Variants of a minibinder against an EfeO-type cupredoxin-like domain-containing protein

The binder covers a surface of strands and loops on an EfeO-type cupredoxin-like domain-containing protein, where nonpolar side chains lie beside several glutamates, a lysine and a histidine. The 65-residue minibinder meets it with helices 1 and 3. All structures and binding effects here are computed, not measured.

Target sequence: MSKFLRASLLMLSLGVVMPAFAGLPSYDLELKDGALNPSTLEVKAGERFKLNLHNTGKGPVEFESQRLRQEKVLAPGAKSFVVIPPLKKGEYEFFDEFHLPDAKGKIIVQ

Starting binder: GLSELELWQLYGALQEELKQHPERGDETLPEMSRAITEIAKFSPGPAEVLRARLDRHVAAHRAAQ

The predicted pose of the binder on its target:
């Protein structure tokens, strides 16, 4: 179990970077040891989008949002993404639970 | 054993597996627990967060049975 899981997961992790979602509006979020860049992201209501996640720090980070129903841990150096379904207008908070209370941001949907 | 980086990569993949296949929680949740135990050797703070989260995932899995 663990040997096959280790090998498969390492290959999967290395392959996560790419791009089946060419043509969606796409936004980048850098997570670095508690810093979230940008801490405020503006997107259009009713429009599906891709949020690219990049841990540029030396420790683990997380992208978490209850309203978006997202919870993703990222290893140091990891690149990943989430695809967000069309949202109603409003503010959608996100945070990194490993670096609270400071590591908070929001997506403004308008 | 796994390096710290490999442990975080493993945890991320197990988390994704649980999202994609919640019906396999009886298999995935114990693997996540073992990964958290190993993570605690490098990162006890984040491991405490993940352990608390695992309890919530276990509760959710049992509710879905």
């Amino acid at each position: 179990m663990s040997k096959f899981l280790r090998a498969s997961l390492l290959m999967l992790s290395l392959g996560v970077v790419m791009p089946a979602f060419a043509g969606l509006p796409s936004y980048d979020l850098e997570l670095k040891d508690g810093a979230l860049n940008p801490s405020t992201l503006e997107v259009k209501a009713g429009e599906r989008f891709k949020l690219n996640l990049h841990n540029t720090g030396k420790g683990p980070v997380e992208f978490e949002s209850q309203r978006l129903r997202q919870e993703k841990v990222l290893a140091p150096g990891a690149k990943s993404f989430v695809v967000i379904p069309p949202l109603k207008k409003g503010e959608y908070e996100f945070f990194d639970e490993f670096h609270l209370p400071d590591a908070k941001g929001k997506i403004i949907v308008q | 054993g796994l390096s710290e980086l490999e442990l975080w990569q493993l945890y991320g993949a197990l988390q994704e597996e649980l999202k994609q296949h919640p019906e396999r929680g009886d298999e995935t949740l114990p693997e996540m627990s073992r990964a958290i135990t190993e993570i605690a050797k490098f990162s006890p703070g984040p491991a405490e967060v993940l352990r608390a989260r695992l309890d919530r995932h276990v509760a959710a899995h049992r509710a879905a049975q």

Each step changes the binder and is compared with the incumbent, the best design so far.

1. Gln15Tyr replaces a helix 1 glutamine that hydrogen-bonds to the backbone of target Val73. The variant ranks lower and is dropped. The model cannot place it reliably, so crowding by the larger ring is only a guess.

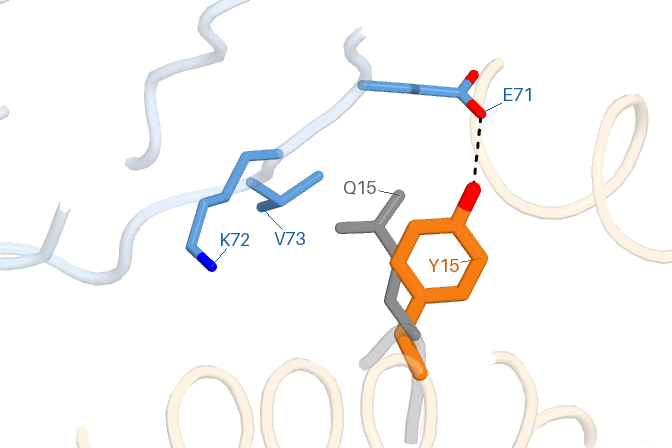
Gln15Tyr near target Glu71, Lys72 and Val73, with the old side chain gray, the new one orange and target residues blue. The close-ups each come from a single predicted structure, whose polar contacts are dashed; a bond that most other predictions lack is treated as absent in the text.

2. Glu31Met alters a helix 2 residue with no lasting target contact. Predicted affinity is about the same, and the incumbent stays. Methionine finds no steady partner either, which probably explains the indifference.

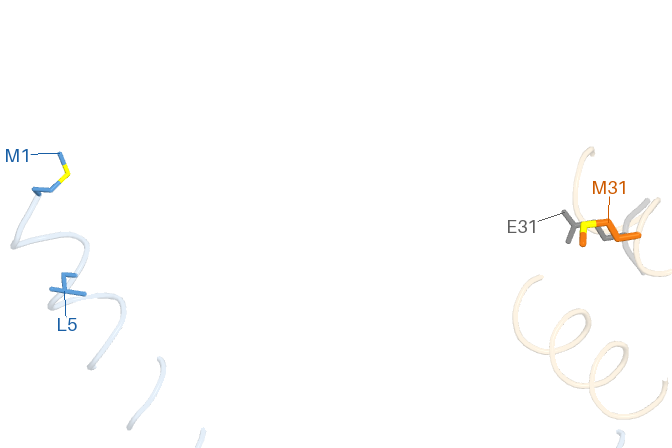
Glu31Met, shown with target Met1 and Leu5.

3. Gln15Ser+Pro46Tyr changes the glutamine bonded to target Val73 and a helix 3 proline resting on target Phe98. The modelled interaction gets much stronger, and both changes are carried forward. Ser15 only grazes Val73, while Tyr46 lies against target Pro60, Phe98 and His99 and hydrogen-bonds to the histidine. Binder Arg53 and Arg56 gain contacts with target Glu97, and binder Trp8 leaves Val73. Broader coverage of the loops may be the reason, but neither change is tested alone.

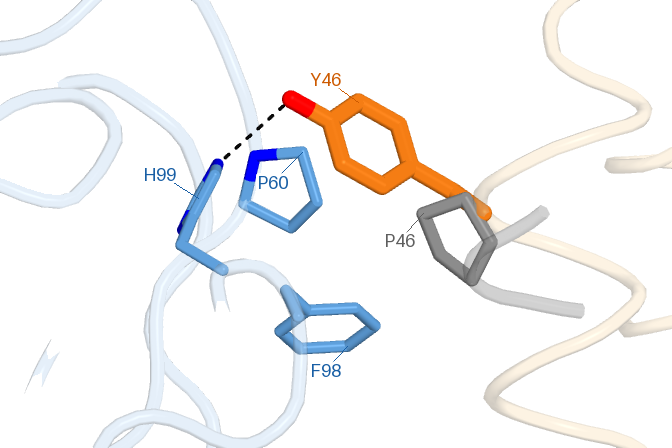
Pro46Tyr with target Pro60, Phe98 and His99.

4. Arg56Tyr exchanges the helix 3 arginine that now forms a salt bridge with target Glu97. Predicted affinity falls sharply, so arginine stays. Tyr56 has no stable contact, and binder Arg53 stops packing against Glu97. A neutral ring presumably cannot replace the charge pair.

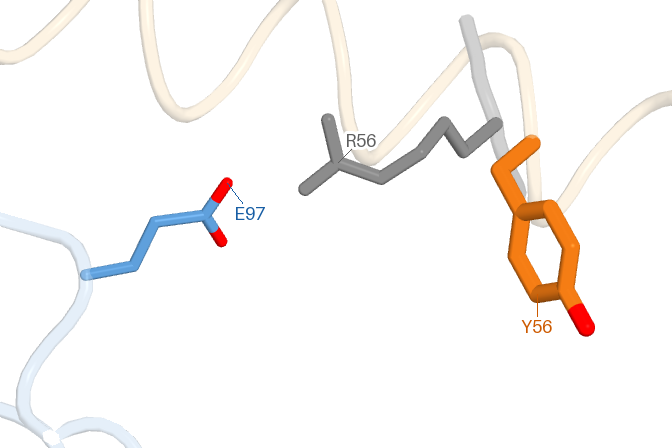
Arg56Tyr with target Glu97.

5. Lys19Arg changes a helix 1 lysine that, in the incumbent, hydrogen-bonds to target Gln70. It is predicted to impair binding and is set aside. Arg19 merely brushes target Glu71, and the binder shifts on the target. Positive charge alone is apparently not enough here.

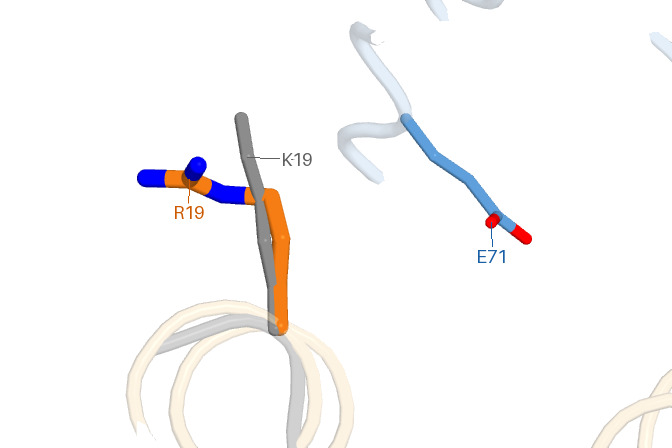
Lys19Arg near target Glu71, with the old binder laid onto the new pose.

6. Val49Asn replaces a helix 3 valine nestled against target Glu97 and Phe98. By the model, the variant is far less likely to bind, and valine remains. Asn49 keeps only Phe98, and binder Trp8, Tyr46 and Arg53 lose packing against target Phe98, His99 and Glu71, respectively. A polar amide probably suits the phenyl ring poorly.

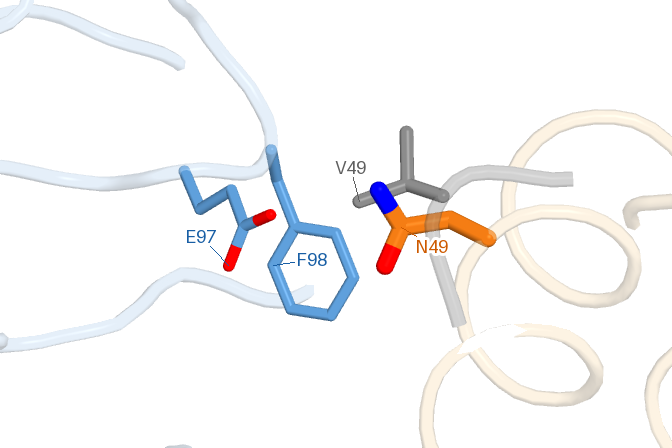
Val49Asn beside target Glu97 and Phe98.

7. Gly12Ala adds a methyl group in helix 1, where glycine scarcely reaches target Val73. Predicted affinity rises greatly, making this the incumbent. Ala12 and binder Ser15 now both sit against Val73, although binder Trp8 loses target Phe98. The methyl likely fills a small gap, and alanine also favors a helix more than glycine does.

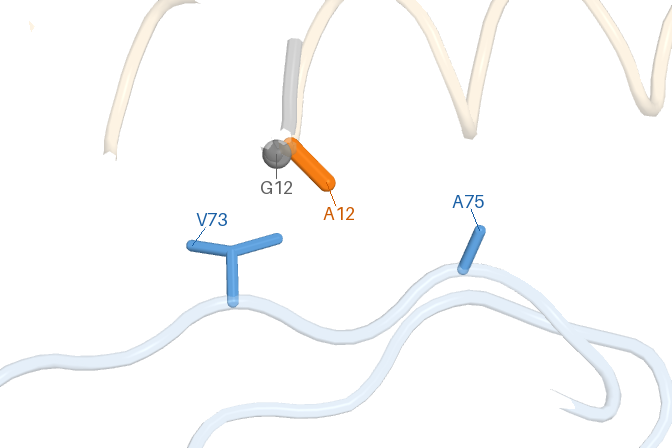
Gly12Ala with target Val73 and Ala75.

8. Leu5Met+Ala12Leu alters two helix 1 residues that touch target Pro76 and Val73, respectively. The pair ranks far lower and is discarded. Met5 keeps Pro76 and Leu12 reaches target Val73 and Ala75, but binder Trp8 loses Ala75, and binder Tyr11 and Ser15 lose Val73. Leu12 may prop its neighbors away from the surface, though Met5 could share the blame.

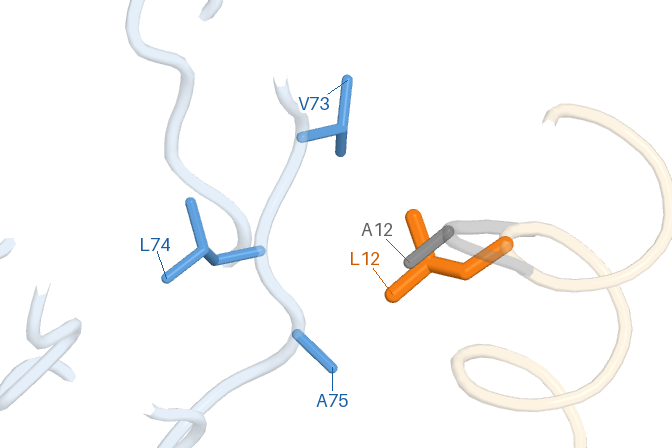
Ala12Leu with target Val73, Leu74 and Ala75.

9. Arg56Gly removes the side chain paired with target Glu97. The modelled interaction gets much weaker, and the incumbent stands. Gly56 holds no contact, and a new salt bridge from binder Arg53 to Glu97 does not appear to compensate. As in step 4, the lost charge is a likely cause, and glycine may also loosen the helix.

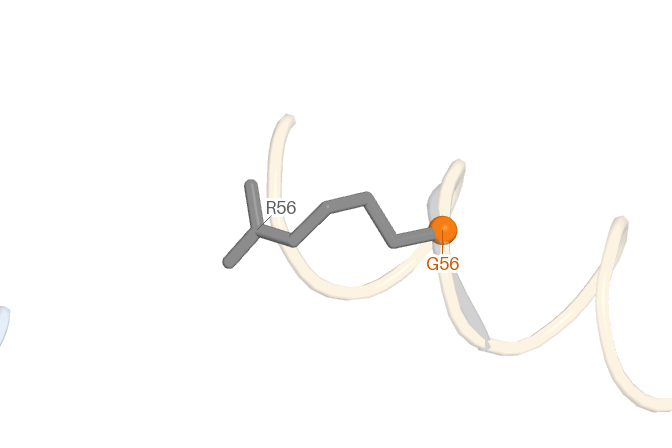
Arg56Gly, with the old binder laid onto the new pose and no target residue close enough to draw.

10. Tyr46Leu replaces the ring spanning target Pro60, Phe98 and His99. The change is predicted to impair binding severely and is not kept. Leu46 retains Pro60 and Phe98 but not His99. Binder Val49 also loses Phe98, and binder Arg56 loses target Glu97, while binder Arg53 gains salt bridges. The cost may lie in this wider rearrangement of helix 3 contacts.

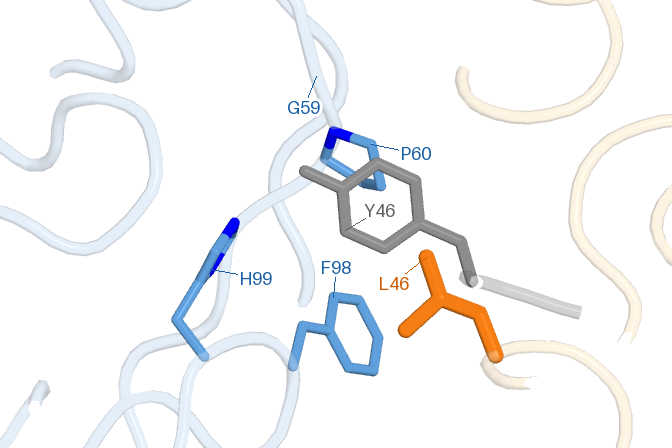
Tyr46Leu with target Gly59, Pro60, Phe98 and His99.

11. Leu50Ala shortens a helix 3 side chain lying on target Phe98. The variant ranks higher and becomes the incumbent. Ala50 still touches Phe98, binder Trp8 regains that ring, and binder Lys19 hydrogen-bonds to the backbone of target Glu71. The smaller residue may let the helices settle better around Phe98.

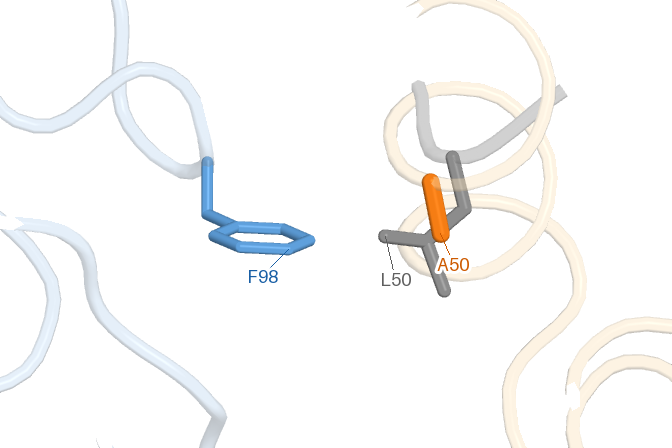
Leu50Ala beside target Phe98.

12. Val49Met lengthens the residue touching target Glu97 and Phe98. Predicted affinity hardly moves, and valine is retained. Met49 contacts only Phe98, just as asparagine does in step 6, which suggests that nonpolar character matters more here than touching Glu97.

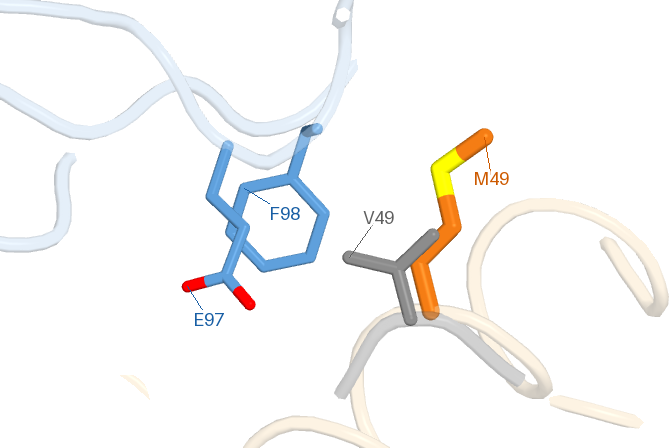
Val49Met beside target Glu97 and Phe98.

13. Tyr11Arg+Arg53Glu changes a helix 1 tyrosine against target Val73 and a helix 3 arginine salt-bridged to target Glu62 and Glu71. The model finds this variant much less likely to bind, and it is dropped. No dependable structure of the complex emerges. Repulsion between Glu53 and the target glutamates is plausible, but the two changes cannot be separated.

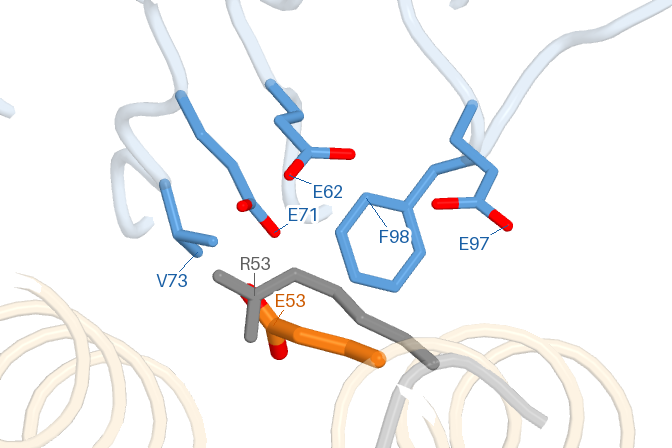
Arg53Glu with target Glu62, Glu71, Val73, Glu97 and Phe98, the variant laid onto the earlier design's pose.

14. Ala50His puts an imidazole where alanine meets target Phe98. Predicted affinity falls steeply, so alanine stays. His50 touches Phe98 and hydrogen-bonds to target Glu62, but binder Arg56 loses its bridge to target Glu97, and binder His57 its hydrogen bond to target Glu71. Together with step 11, this suggests that room here is limited.

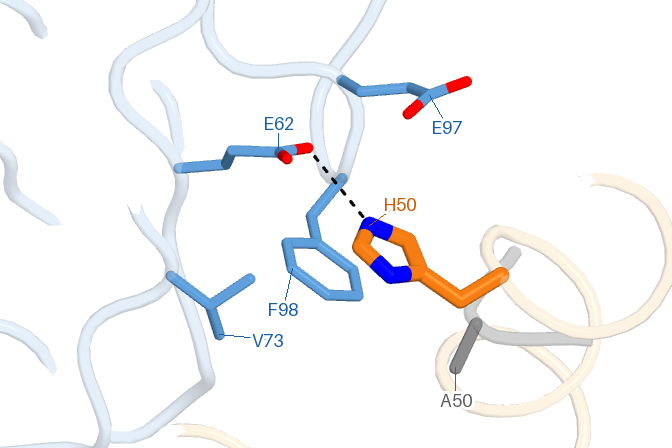
Ala50His with target Glu62, Val73, Glu97 and Phe98.

15. Tyr46Thr replaces the tyrosine that now covers target Gly59, Pro60, Phe98 and His99. The variant ranks about level, leaving the incumbent in place. Thr46 touches only Pro60 and Phe98, so His99 contact seems dispensable. Unlike leucine in step 10, threonine costs its neighbors no contacts, which may explain the difference, though binder position 50 also differs between those steps.

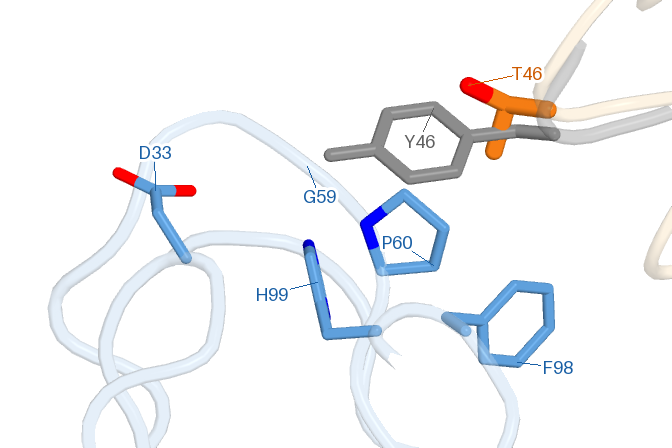
Tyr46Thr with target Asp33, Gly59, Pro60, Phe98 and His99.

16. Arg53Tyr exchanges the arginine bridging target Glu62 and Glu71. The modelled interaction gets weaker, and arginine is kept. Tyr53 rests against Glu71 and hydrogen-bonds to it, but a neutral hydroxyl probably serves this acidic cluster less well than a positive charge.

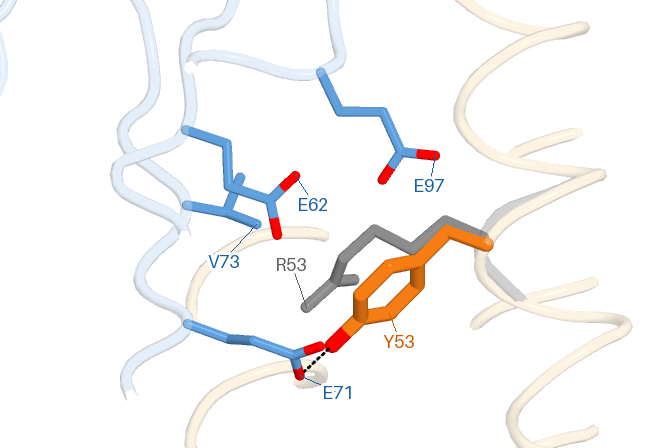
Arg53Tyr with target Glu62, Glu71, Val73 and Glu97.

17. Glu16Gln neutralizes the helix 1 salt-bridge partner of target Lys72. Predicted binding is essentially unchanged, and the incumbent holds. Gln16 only skims Lys72, and binder Lys19 no longer sits near that like charge. The bridge may be worth little, or reduced repulsion may offset its loss.

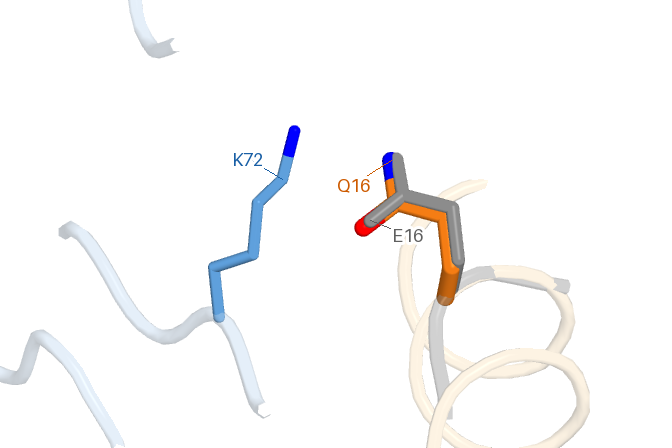
Glu16Gln with target Lys72.

18. Arg56Lys swaps the cation paired with target Glu97. By the model, the variant is about as likely to bind, and arginine remains. Lys56 preserves the salt bridge, supporting the inference that charge is what tyrosine and glycine lack here.

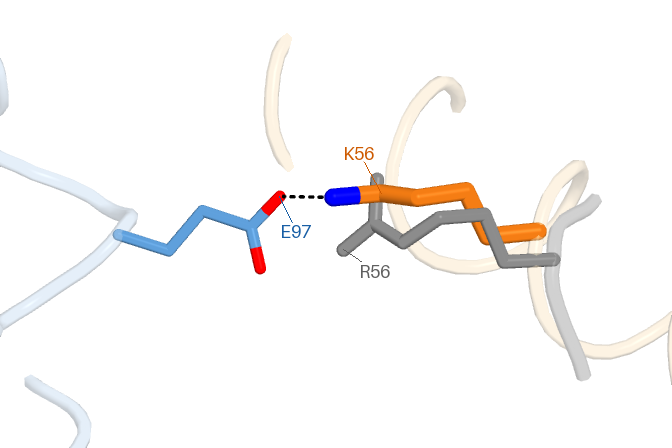
Arg56Lys with target Glu97.

19. Tyr46Phe takes the hydroxyl from the residue that hydrogen-bonds to target His99. The ranking barely changes, so tyrosine stays. Phe46 covers target Pro60, Phe98 and His99 without the hydrogen bond, which therefore seems to add little.

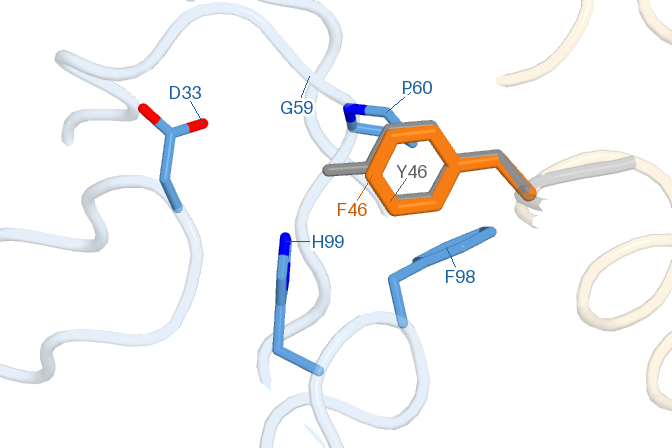
Tyr46Phe with target Asp33, Gly59, Pro60, Phe98 and His99.

The best design overall is the incumbent from step 11, carrying Gly12Ala+Gln15Ser+Pro46Tyr+Leu50Ala. It ranks far higher than the start, and its interface is predicted with confidence.

Final binder: GLSELELWQLYAALSEELKQHPERGDETLPEMSRAITEIAKFSPGYAEVARARLDRHVAAHRAAQ

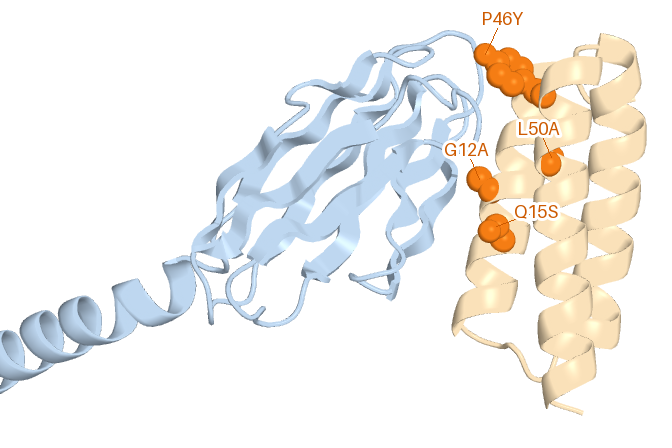
The final complex, with the target pale blue, the binder pale orange and side chains that differ from the start as orange spheres.

The predictions favor a close nonpolar fit around target Val73 and Phe98. Alanine does best among the residues tried at binder positions 12 and 50, and position 49 prefers valine or methionine to asparagine. Tyrosine, phenylalanine and threonine serve about equally at binder position 46, whereas leucine fares badly in its one test. Serine is compatible with position 15, where tyrosine is disfavored. Binder Trp8 spans target Pro60, Ala75, Pro76 and Phe98, though it is never varied.

The predictions also favor positive charge on helix 3: arginine at binder position 53 for target Glu62 and Glu71, and arginine or lysine at 56 for target Glu97. On helix 1, they prefer lysine to arginine at 19 and tolerate a neutral glutamine at 16. They argue against removing either of those helix 3 charges, and against bulk at position 50 and probably 12, even when the larger side chain makes new contacts of its own.